Designing a nanobody against replication initiator protein A

How does a binder cover an oily patch of helix while also satisfying the polar groups around its rim? That is the problem posed by this site on replication initiator protein A from Enterobacterales. Its helices display phenylalanines and leucines, and beside them lie a glycine-rich loop and a loop bearing an aspartate. The binder is a nanobody of 125 residues. Nothing here is measured: every structure and every effect on binding is a computed prediction.

Target sequence: RESANWAFKTLYERSGSGGSFKKFCFFLRGIIKADDLPEYALCEEAGKDGPLLVMRHRNSSSEPLGGS

Starting nanobody: QVQLVESGGGVVQTGDSLMLSCTVSGHTSSVRVMGWFRQTPRKQREFVAAIIVVLDVAIYGNSVKGRFTVSRDNAKNMVYLRMNSLKPEDTAVYFCAVLTEFPPTVRAPEQYDYWGQGTQVTVSS

In silico complex, binder last:
């Protein structure tokens, strides 16, 4: 699995829809900005029904081990 | 309410591996982030690792990146911290903690709602 995307709305619903959607989006954007997941690069893209989280797997067969 | 119980701490030697466990019980459907912190005397709690539940992804503190791995059991109520290549500097009381809200950061201990009692890890030189 090289990449996946999810609508922010869909992730919010999967999280149980607790708290406000605005706070949830702020939380996700903080994670995206930090960009410190070992396995995934994250970004936000515009989608038809609102913003999308795009997750791309960092580890590929072409990259050497021992990076981040 | 959520209850947390850590286990697996102990005394090991430099270079050893150790796995800590955290059992999460109570209102577990409200858990958004599962984290590990550690504390030595006279220091603030240091962020070690966290899992963001909805994404099932892990975040690590810089001092443990590459050496420690956080994971969840499929049952969703167990969290593990596998610690490899342990150093004397890793000696601390390790706490698991959970967040039930979506704060701006997962790295700040003051954001976490529920804490375990802690388990001591001691790494001999």
């Amino acid at each position: 699995r090289e990449s996946a995307n999810w609508a922010f709305k869909t992730l919010y619903e999967r999280s149980g829809s607790g708290g406000s959607f605005k706070k949830f989006c702020f939380f996700l954007r903080g994670i995206i900005k930090a960009d410190d997941l070992p396995e995934y690069a994250l970004c936000e893209e515009a989608g038809k029904d609102g913003p999308l989280l795009v997750m791309r797997h960092r580890n590929s067969s072409s990259e050497p081990l021992g990076g981040s | 309410q959520v209850q947390l119980v850590e286990s697996g701490g102990g005394v090991v030697q430099t270079g050893d591996s150790l796995m800590l466990s955290c059992t999460v019980s109570g209102h577990t459907s409200s858990v958004r982030v599962m984290g590990w912190f550690r504390q030595t005397p006279r220091k603030q709690r240091e962020f070690v690792a966290a899992i963001i539940v909805v994404l099932d992804v892990a975040i690590y503190g810089n001092s443990v990146k590459g050496r420690f791995t956080v994971s969840r059991d499929n049952a969703k109520n167990m969290v593990y911290l596998r610690m490899n290549s342990l150093k004397p500097e890793d000696t601390a009381v390790y706490f698991c903690a959970v967040l039930t809200e979506f704060p701006p950061t997962v790295r700040a201990p003051e954001q976490y709602d529920y804490w375990g009692q802690g388990t001591q890890v001691t790494v001999s030189s």

Residues are numbered sequentially along each chain, without an antibody numbering scheme. At the start, the nanobody's CDR1 and CDR3 loops meet the target around Ser15 and Phe27, while CDR2 stretches from the target's Leu11 to its Leu37. Each candidate makes one mutation in the best design so far.

Candidate 1. The binder's Phe102, in CDR3, rests against the target's Ser15, Phe24 and Phe27. Should we expect phenylalanine 102 to tryptophan to leave binding intact, or change it? Prediction: change it, for the better. Trp102 keeps those neighbours, reaches the target's Lys23 and hydrogen bonds to the backbone of its Gly18, as the binder's Arg32 now also does. The indole probably suits this spot by combining a broad aromatic face with an NH donor. The mutation is carried forward.

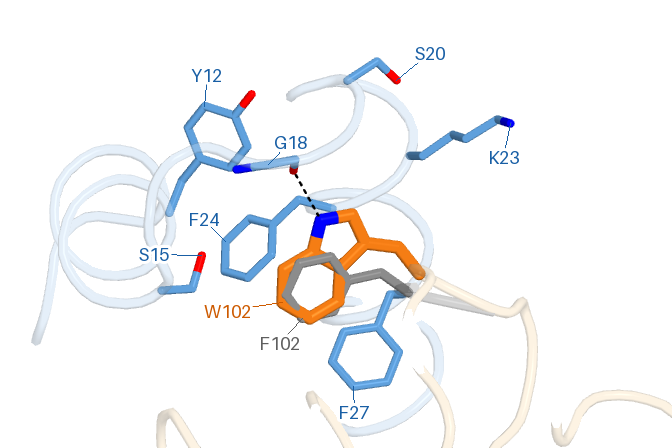
Phenylalanine 102 to tryptophan near the target's Gly18, Lys23, Phe24 and Phe27, with the old side chain gray, the new one orange and target residues blue. Each close-up shows one of several predicted models, with close polar atoms joined by dashes; the text goes by what most predictions agree on, which may be fewer bonds.

Candidate 2. The binder's Trp102 now spans the target's helical surface and its Gly18 backbone. Is the tryptophan 102 to isoleucine variant a weaker or stronger partner? Prediction: much weaker, it appears. No reliable bound arrangement emerges, so new contacts cannot be assigned. Isoleucine is hydrophobic, but presumably lacks the reach, flat face and donor that serve here. Trp102 stays.

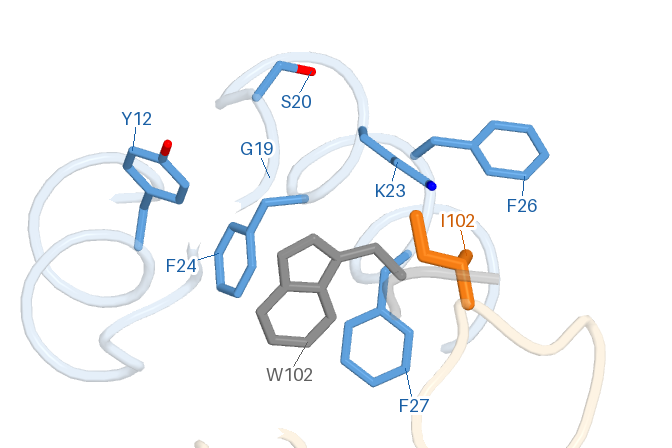
Tryptophan 102 to isoleucine, with the target's Lys23, Phe24 and Phe27.

Candidate 3. Next door in CDR3, Pro103 lies against the target's Phe27. Would one anticipate proline 103 to valine to bind less well than the best design so far? Prediction: no, better binding is anticipated. Val103 only grazes Phe27, but the binder's Pro104 gains the target's Phe27 and Gly30, and its Ile59 gains Asp36. CDR2 gives up contacts with the target's Ile31 and Arg14. Removing the proline ring may let CDR3 settle more favorably. Val103 is kept.

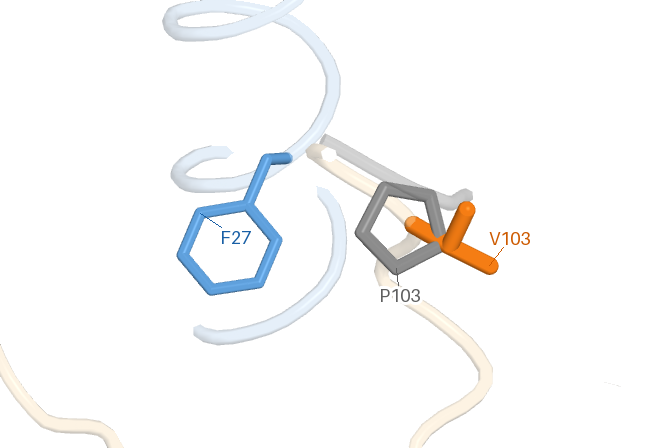
Proline 103 to valine, beside the target's Phe27.

Candidate 4. In CDR2, Val57 touches the target's Leu37 and Tyr40. If valine 57 to serine were the only difference, would binding remain the same? Prediction: no, it would increase. Ser57 keeps Leu37 and releases Tyr40, while the binder's Leu55 picks up the target's Leu28. A small, unbranched side chain may let this loop sit more comfortably. Ser57 joins the best design so far.

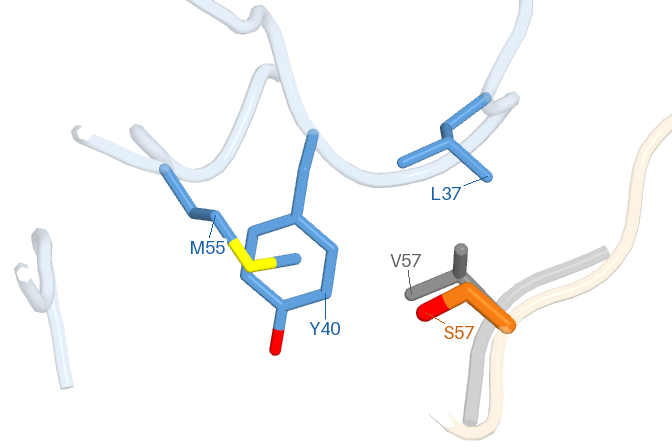
Valine 57 to serine, with the target's Leu37, Tyr40 and Met55.

Candidate 5. The binder's Leu55, also in CDR2, now leans on the target's Leu28. Does leucine 55 to valine make the nanobody bind better? Prediction: no, it binds worse. Val55 meets the target's Met55 instead. The binder's Val54 loses the target's Ser15, although its Ile52 regains Ile31. Valine is probably too short to fill the hydrophobic space that leucine occupies, and it is not adopted.

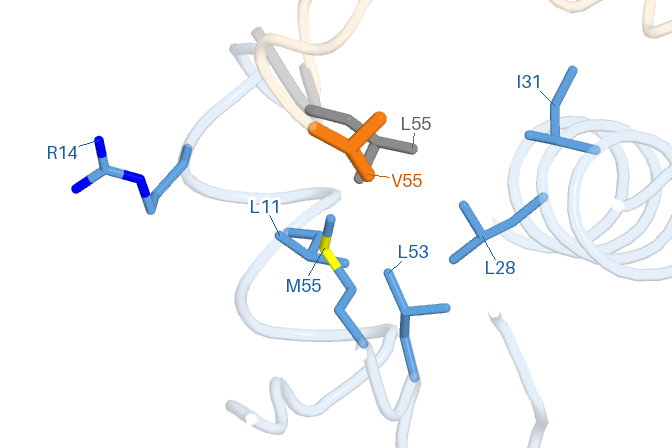
Leucine 55 to valine, among the target's Leu11, Leu28, Leu53 and Met55.

Candidate 6. Its CDR2 neighbour Val54 sits against the target's Leu11 and Ser15. Should we expect valine 54 to leucine to preserve binding, or alter it? Prediction: alter it, greatly for the worse. Leu54 keeps both contacts and adds the target's Phe24, but the binder's Leu55 comes away from Leu28. The extra bulk may push the loop out of place, so touching more residues need not mean fitting better. Val54 remains.

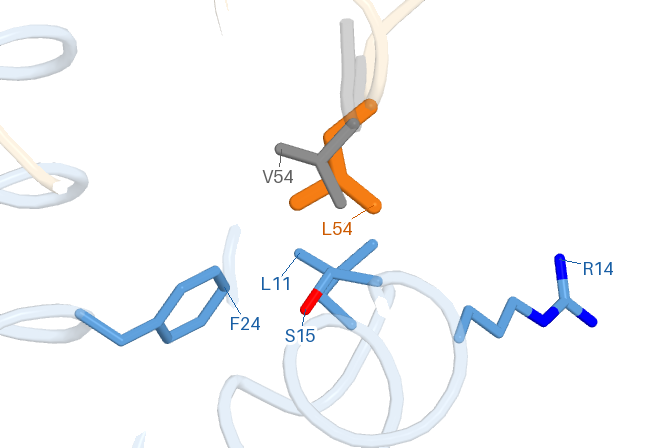
Valine 54 to leucine, with the target's Leu11, Ser15 and Phe24.

Candidate 7. Return to the binder's Leu55 and its contact with the target's Leu28. Is the leucine 55 to tyrosine variant a weaker or stronger partner? Prediction: far weaker, it appears. The complex has no dependable modelled geometry. A rigid ring tipped with a hydroxyl may be too large or polar for this spot; with valine also worse, leucine looks the closest fit and is retained.

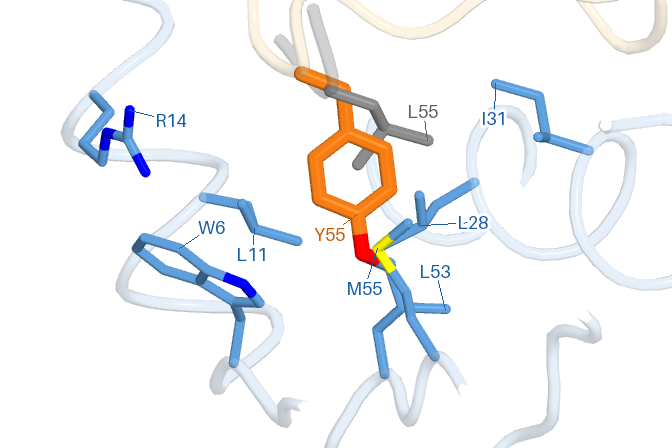
Leucine 55 to tyrosine, among the target's Trp6, Leu11, Leu28 and Met55.

Candidate 8. The binder's Trp102 contacts the target's Ser15, Lys23, Phe24 and Phe27 and bonds to Gly18. Would one anticipate the reversal, tryptophan 102 to phenylalanine, to bind less well? Prediction: yes, much weaker binding is anticipated. Phe102 touches the same helical residues but cannot bond to Gly18. The binder's Arg32 switches from the Gly18 backbone to that of Ser15, and its Pro104 loses Phe27 and Gly30. An aromatic ring alone seems insufficient, and tryptophan stays.

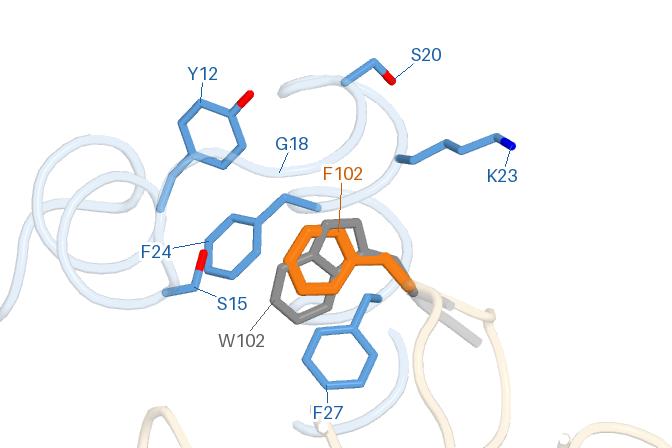
Tryptophan 102 to phenylalanine, with the target's Ser15, Gly18, Phe24 and Phe27.

Candidate 9. In CDR1, Val33 rests on the target's Phe27. If valine 33 to glutamate were the only difference, would binding remain the same? Prediction: no, it would decrease. Glu33 still touches Phe27, but the binder's Ile52 trades that ring for Ile31, and its Pro104 loses Gly30. A carboxylate beside an oily surface likely sheds water without finding a compensating partner. Val33 is retained.

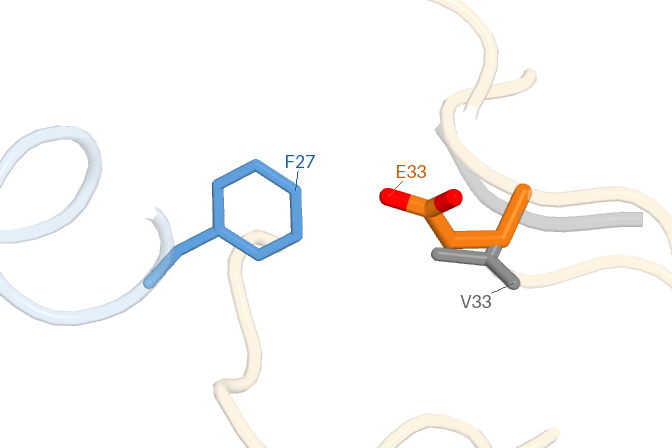
Valine 33 to glutamate, beside the target's Phe27.

Candidate 10. Arg107, in CDR3, forms a salt bridge with the target's Asp36. Does arginine 107 to phenylalanine improve binding? Prediction: no, binding drops. Phe107 lies against the target's Ala34, and the binder's Lys65 takes over the pairing with Asp36. The binder's Ile52 and Val106 reach Ile31, but its Pro104 loses Phe26, Phe27 and Gly30. The arginine's bridge may help hold CDR3 in position, which the substitute bridge apparently cannot do. Arg107 stays.

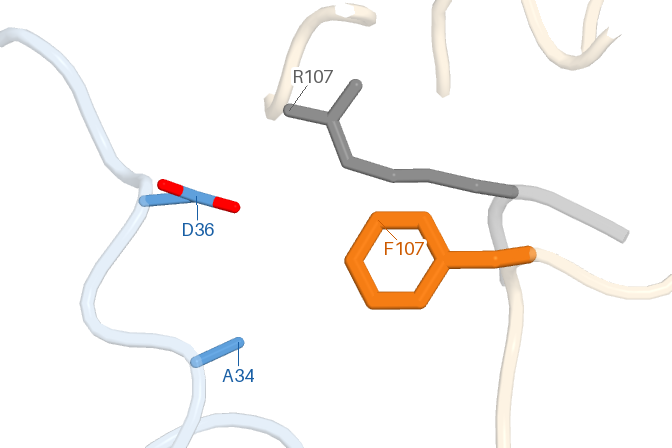
Arginine 107 to phenylalanine, with the target's Ala34 and Asp36.

Candidate 11. The binder's Ser57 touches the target's Leu37. Should we expect serine 57 to aspartate to leave binding intact, or change it? Prediction: leave it about intact. Asp57 keeps Leu37, suggesting that this position is exposed enough to tolerate a charge. The binder's Leu55 loses Leu28 without evident cost, so that particular contact seems dispensable. With no clear gain, serine remains.

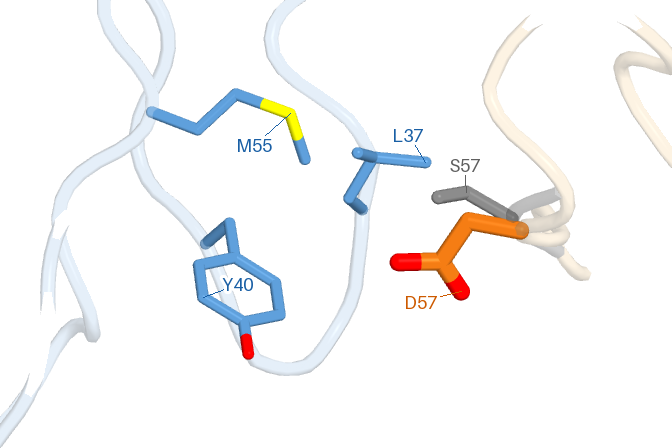
Serine 57 to aspartate, with the target's Leu37, Tyr40 and Met55.

Candidate 12. The binder's Trp102 combines aromatic packing with a hydrogen bond to the target's Gly18. Is the tryptophan 102 to tyrosine variant a weaker or stronger partner? Prediction: much weaker, it appears. Tyr102 touches the target's Gly19, Lys23, Phe24 and Phe27, but its hydrogen bond goes to Ser15. The binder's Arg32 also loses Gly18, and its Pro104 leaves Phe27 and Gly30. Where the donor points probably matters. Tyrosine is set aside.

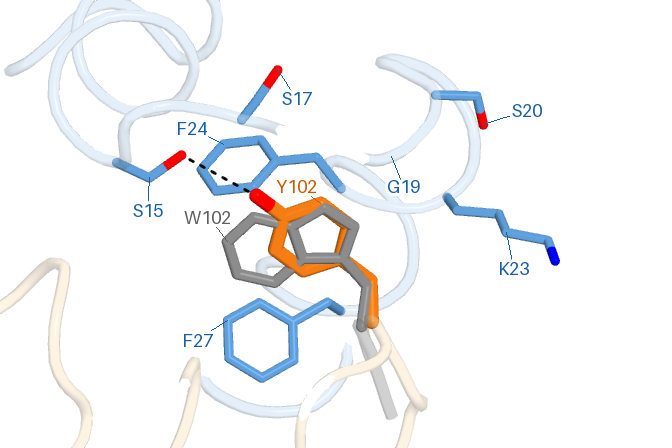
Tryptophan 102 to tyrosine, with the target's Ser15, Gly19, Phe24 and Phe27.

Candidate 13. Consider again the binder's Ser57, next to the target's Leu37. Would one anticipate serine 57 to threonine to bind less well? Prediction: yes, weaker binding is anticipated. Thr57 keeps Leu37 and touches the target's Tyr40, just as valine did. Both branch at the beta carbon, unlike serine and aspartate, which suggests that shape matters more here than polarity. Serine is kept.

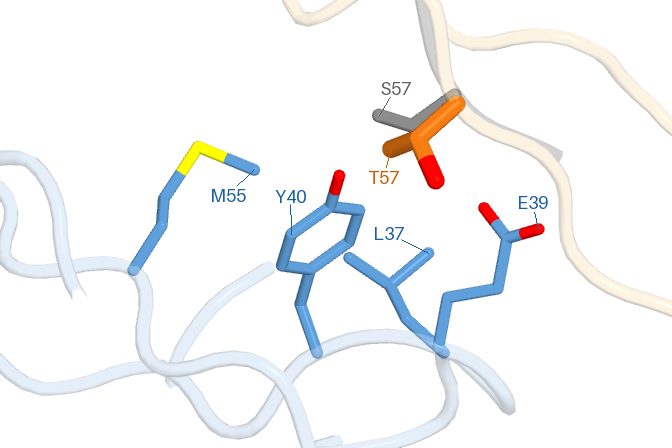
Serine 57 to threonine, with the target's Leu37 and Tyr40.

Candidate 14. The binder's Trp102 covers the target's Phe24 and Phe27 while bonding to Gly18. If tryptophan 102 to asparagine were the only difference, would binding remain the same? Prediction: no, it would fall sharply. Asn102 still touches Lys23 and both rings, but bonds to the target's Ser17. The binder's Arg32 loses Gly18, its Ile52 loses Phe27 and its Leu55 loses Leu28. A small amide probably replaces neither the indole's surface nor its donor geometry. Trp102 stays.

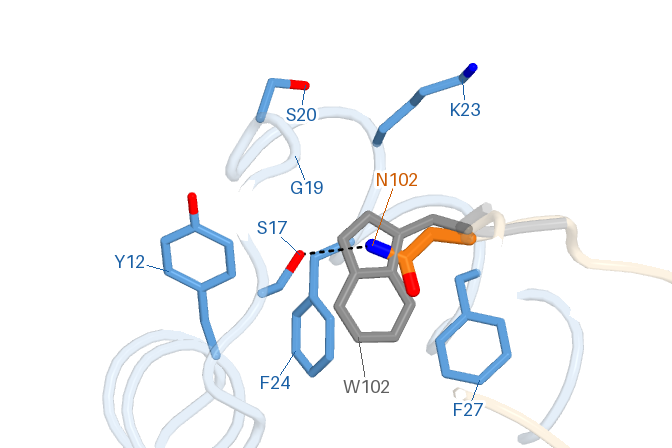
Tryptophan 102 to asparagine, with the target's Ser17, Lys23, Phe24 and Phe27.

Candidate 15. Ala58, in CDR2, only brushes the target's Leu37 and Pro38. Does alanine 58 to serine make the nanobody bind better? Prediction: no, binding stays about the same. Ser58 is equally peripheral, and its hydroxyl presumably finds little to engage. Alanine remains.

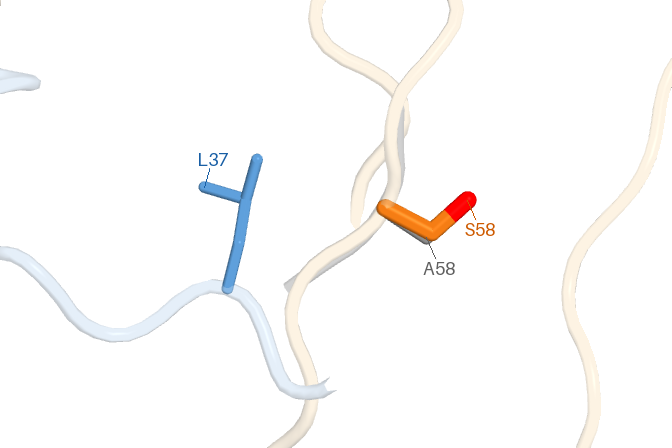
Alanine 58 to serine, near the target's Leu37.

Candidate 16. Leu99, in CDR3, has no lasting contact with the target. Should we expect leucine 99 to isoleucine to preserve binding, or alter it? Prediction: essentially preserve it. Ile99 also stays clear of the target, and exchanging these isomers apparently disturbs the loop little. Leucine is retained.

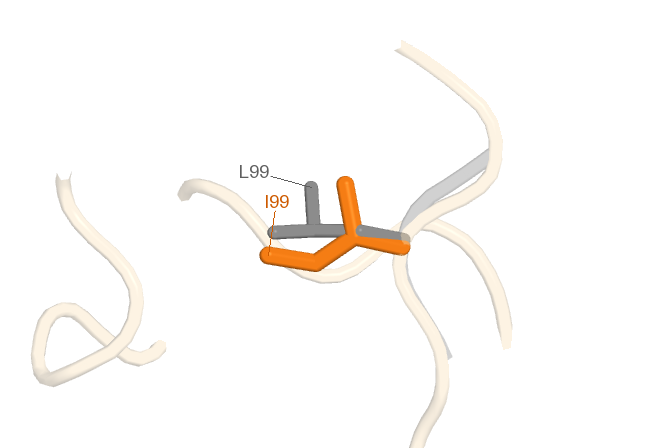
Leucine 99 to isoleucine, with no target residue near enough to draw.

Candidate 17. Ile59, in CDR2, lies against the target's Asp36 and Leu37. Is the isoleucine 59 to valine variant a weaker or stronger partner? Prediction: apparently neither. Val59 keeps Leu37 and lets go of Asp36, while the binder's Ile52 regains Ile31. The shorter side chain seems to supply the hydrophobic contact that matters. Ile59 stays.

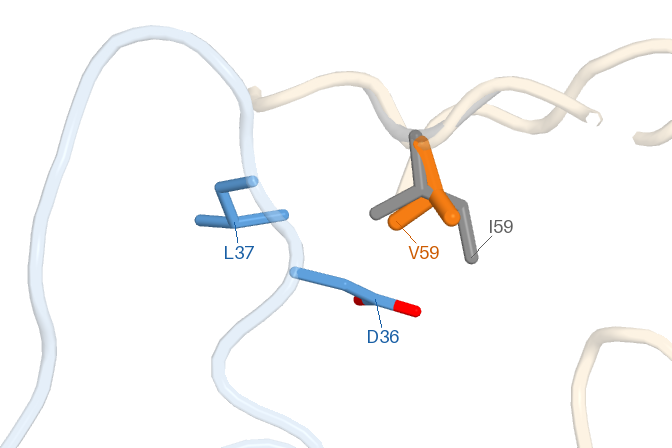
Isoleucine 59 to valine, with the target's Asp36 and Leu37.

The best design overall is candidate 4, which carries phenylalanine 102 to tryptophan, proline 103 to valine and valine 57 to serine. It is predicted to bind far better than the starting nanobody, with moderate confidence in the modelled interface.

Final nanobody: QVQLVESGGGVVQTGDSLMLSCTVSGHTSSVRVMGWFRQTPRKQREFVAAIIVVLDSAIYGNSVKGRFTVSRDNAKNMVYLRMNSLKPEDTAVYFCAVLTEWVPTVRAPEQYDYWGQGTQVTVSS

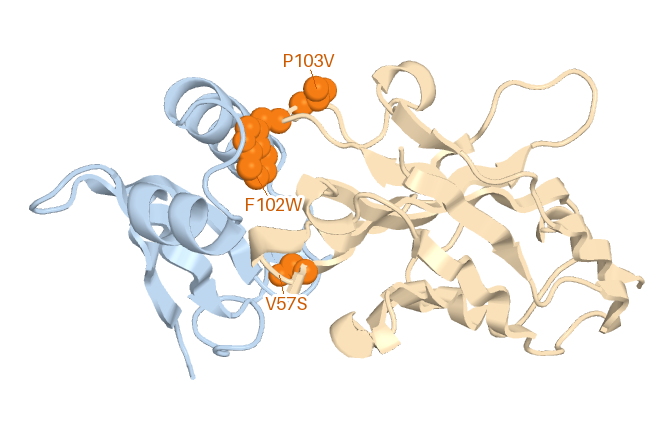
The whole final complex, with the target pale blue, the binder pale orange and the side chains that differ from the start as orange spheres.

What, then, does this target want? The predictions favor, above all, tryptophan at binder position 102, covering the target's Phe24 and Phe27 while bonding to the Gly18 backbone. They favor valine over proline at 103, an uncharged valine at 33 against Phe27, and arginine at 107 opposite Asp36. The binder's Arg32, Ile52, Tyr60 and Pro104 also contribute contacts, though none is tested by mutation.

In CDR2, the predictions favor closely matched sizes: valine at 54, leucine at 55, and serine or aspartate at 57. Positions 58, 59 and 99 tolerate the conservative swaps tried. They argue against smaller residues at 102, extra bulk at 54, valine or tyrosine at 55, beta branching at 57, a negative charge at 33, and trading the salt bridge at 107 for an aromatic ring.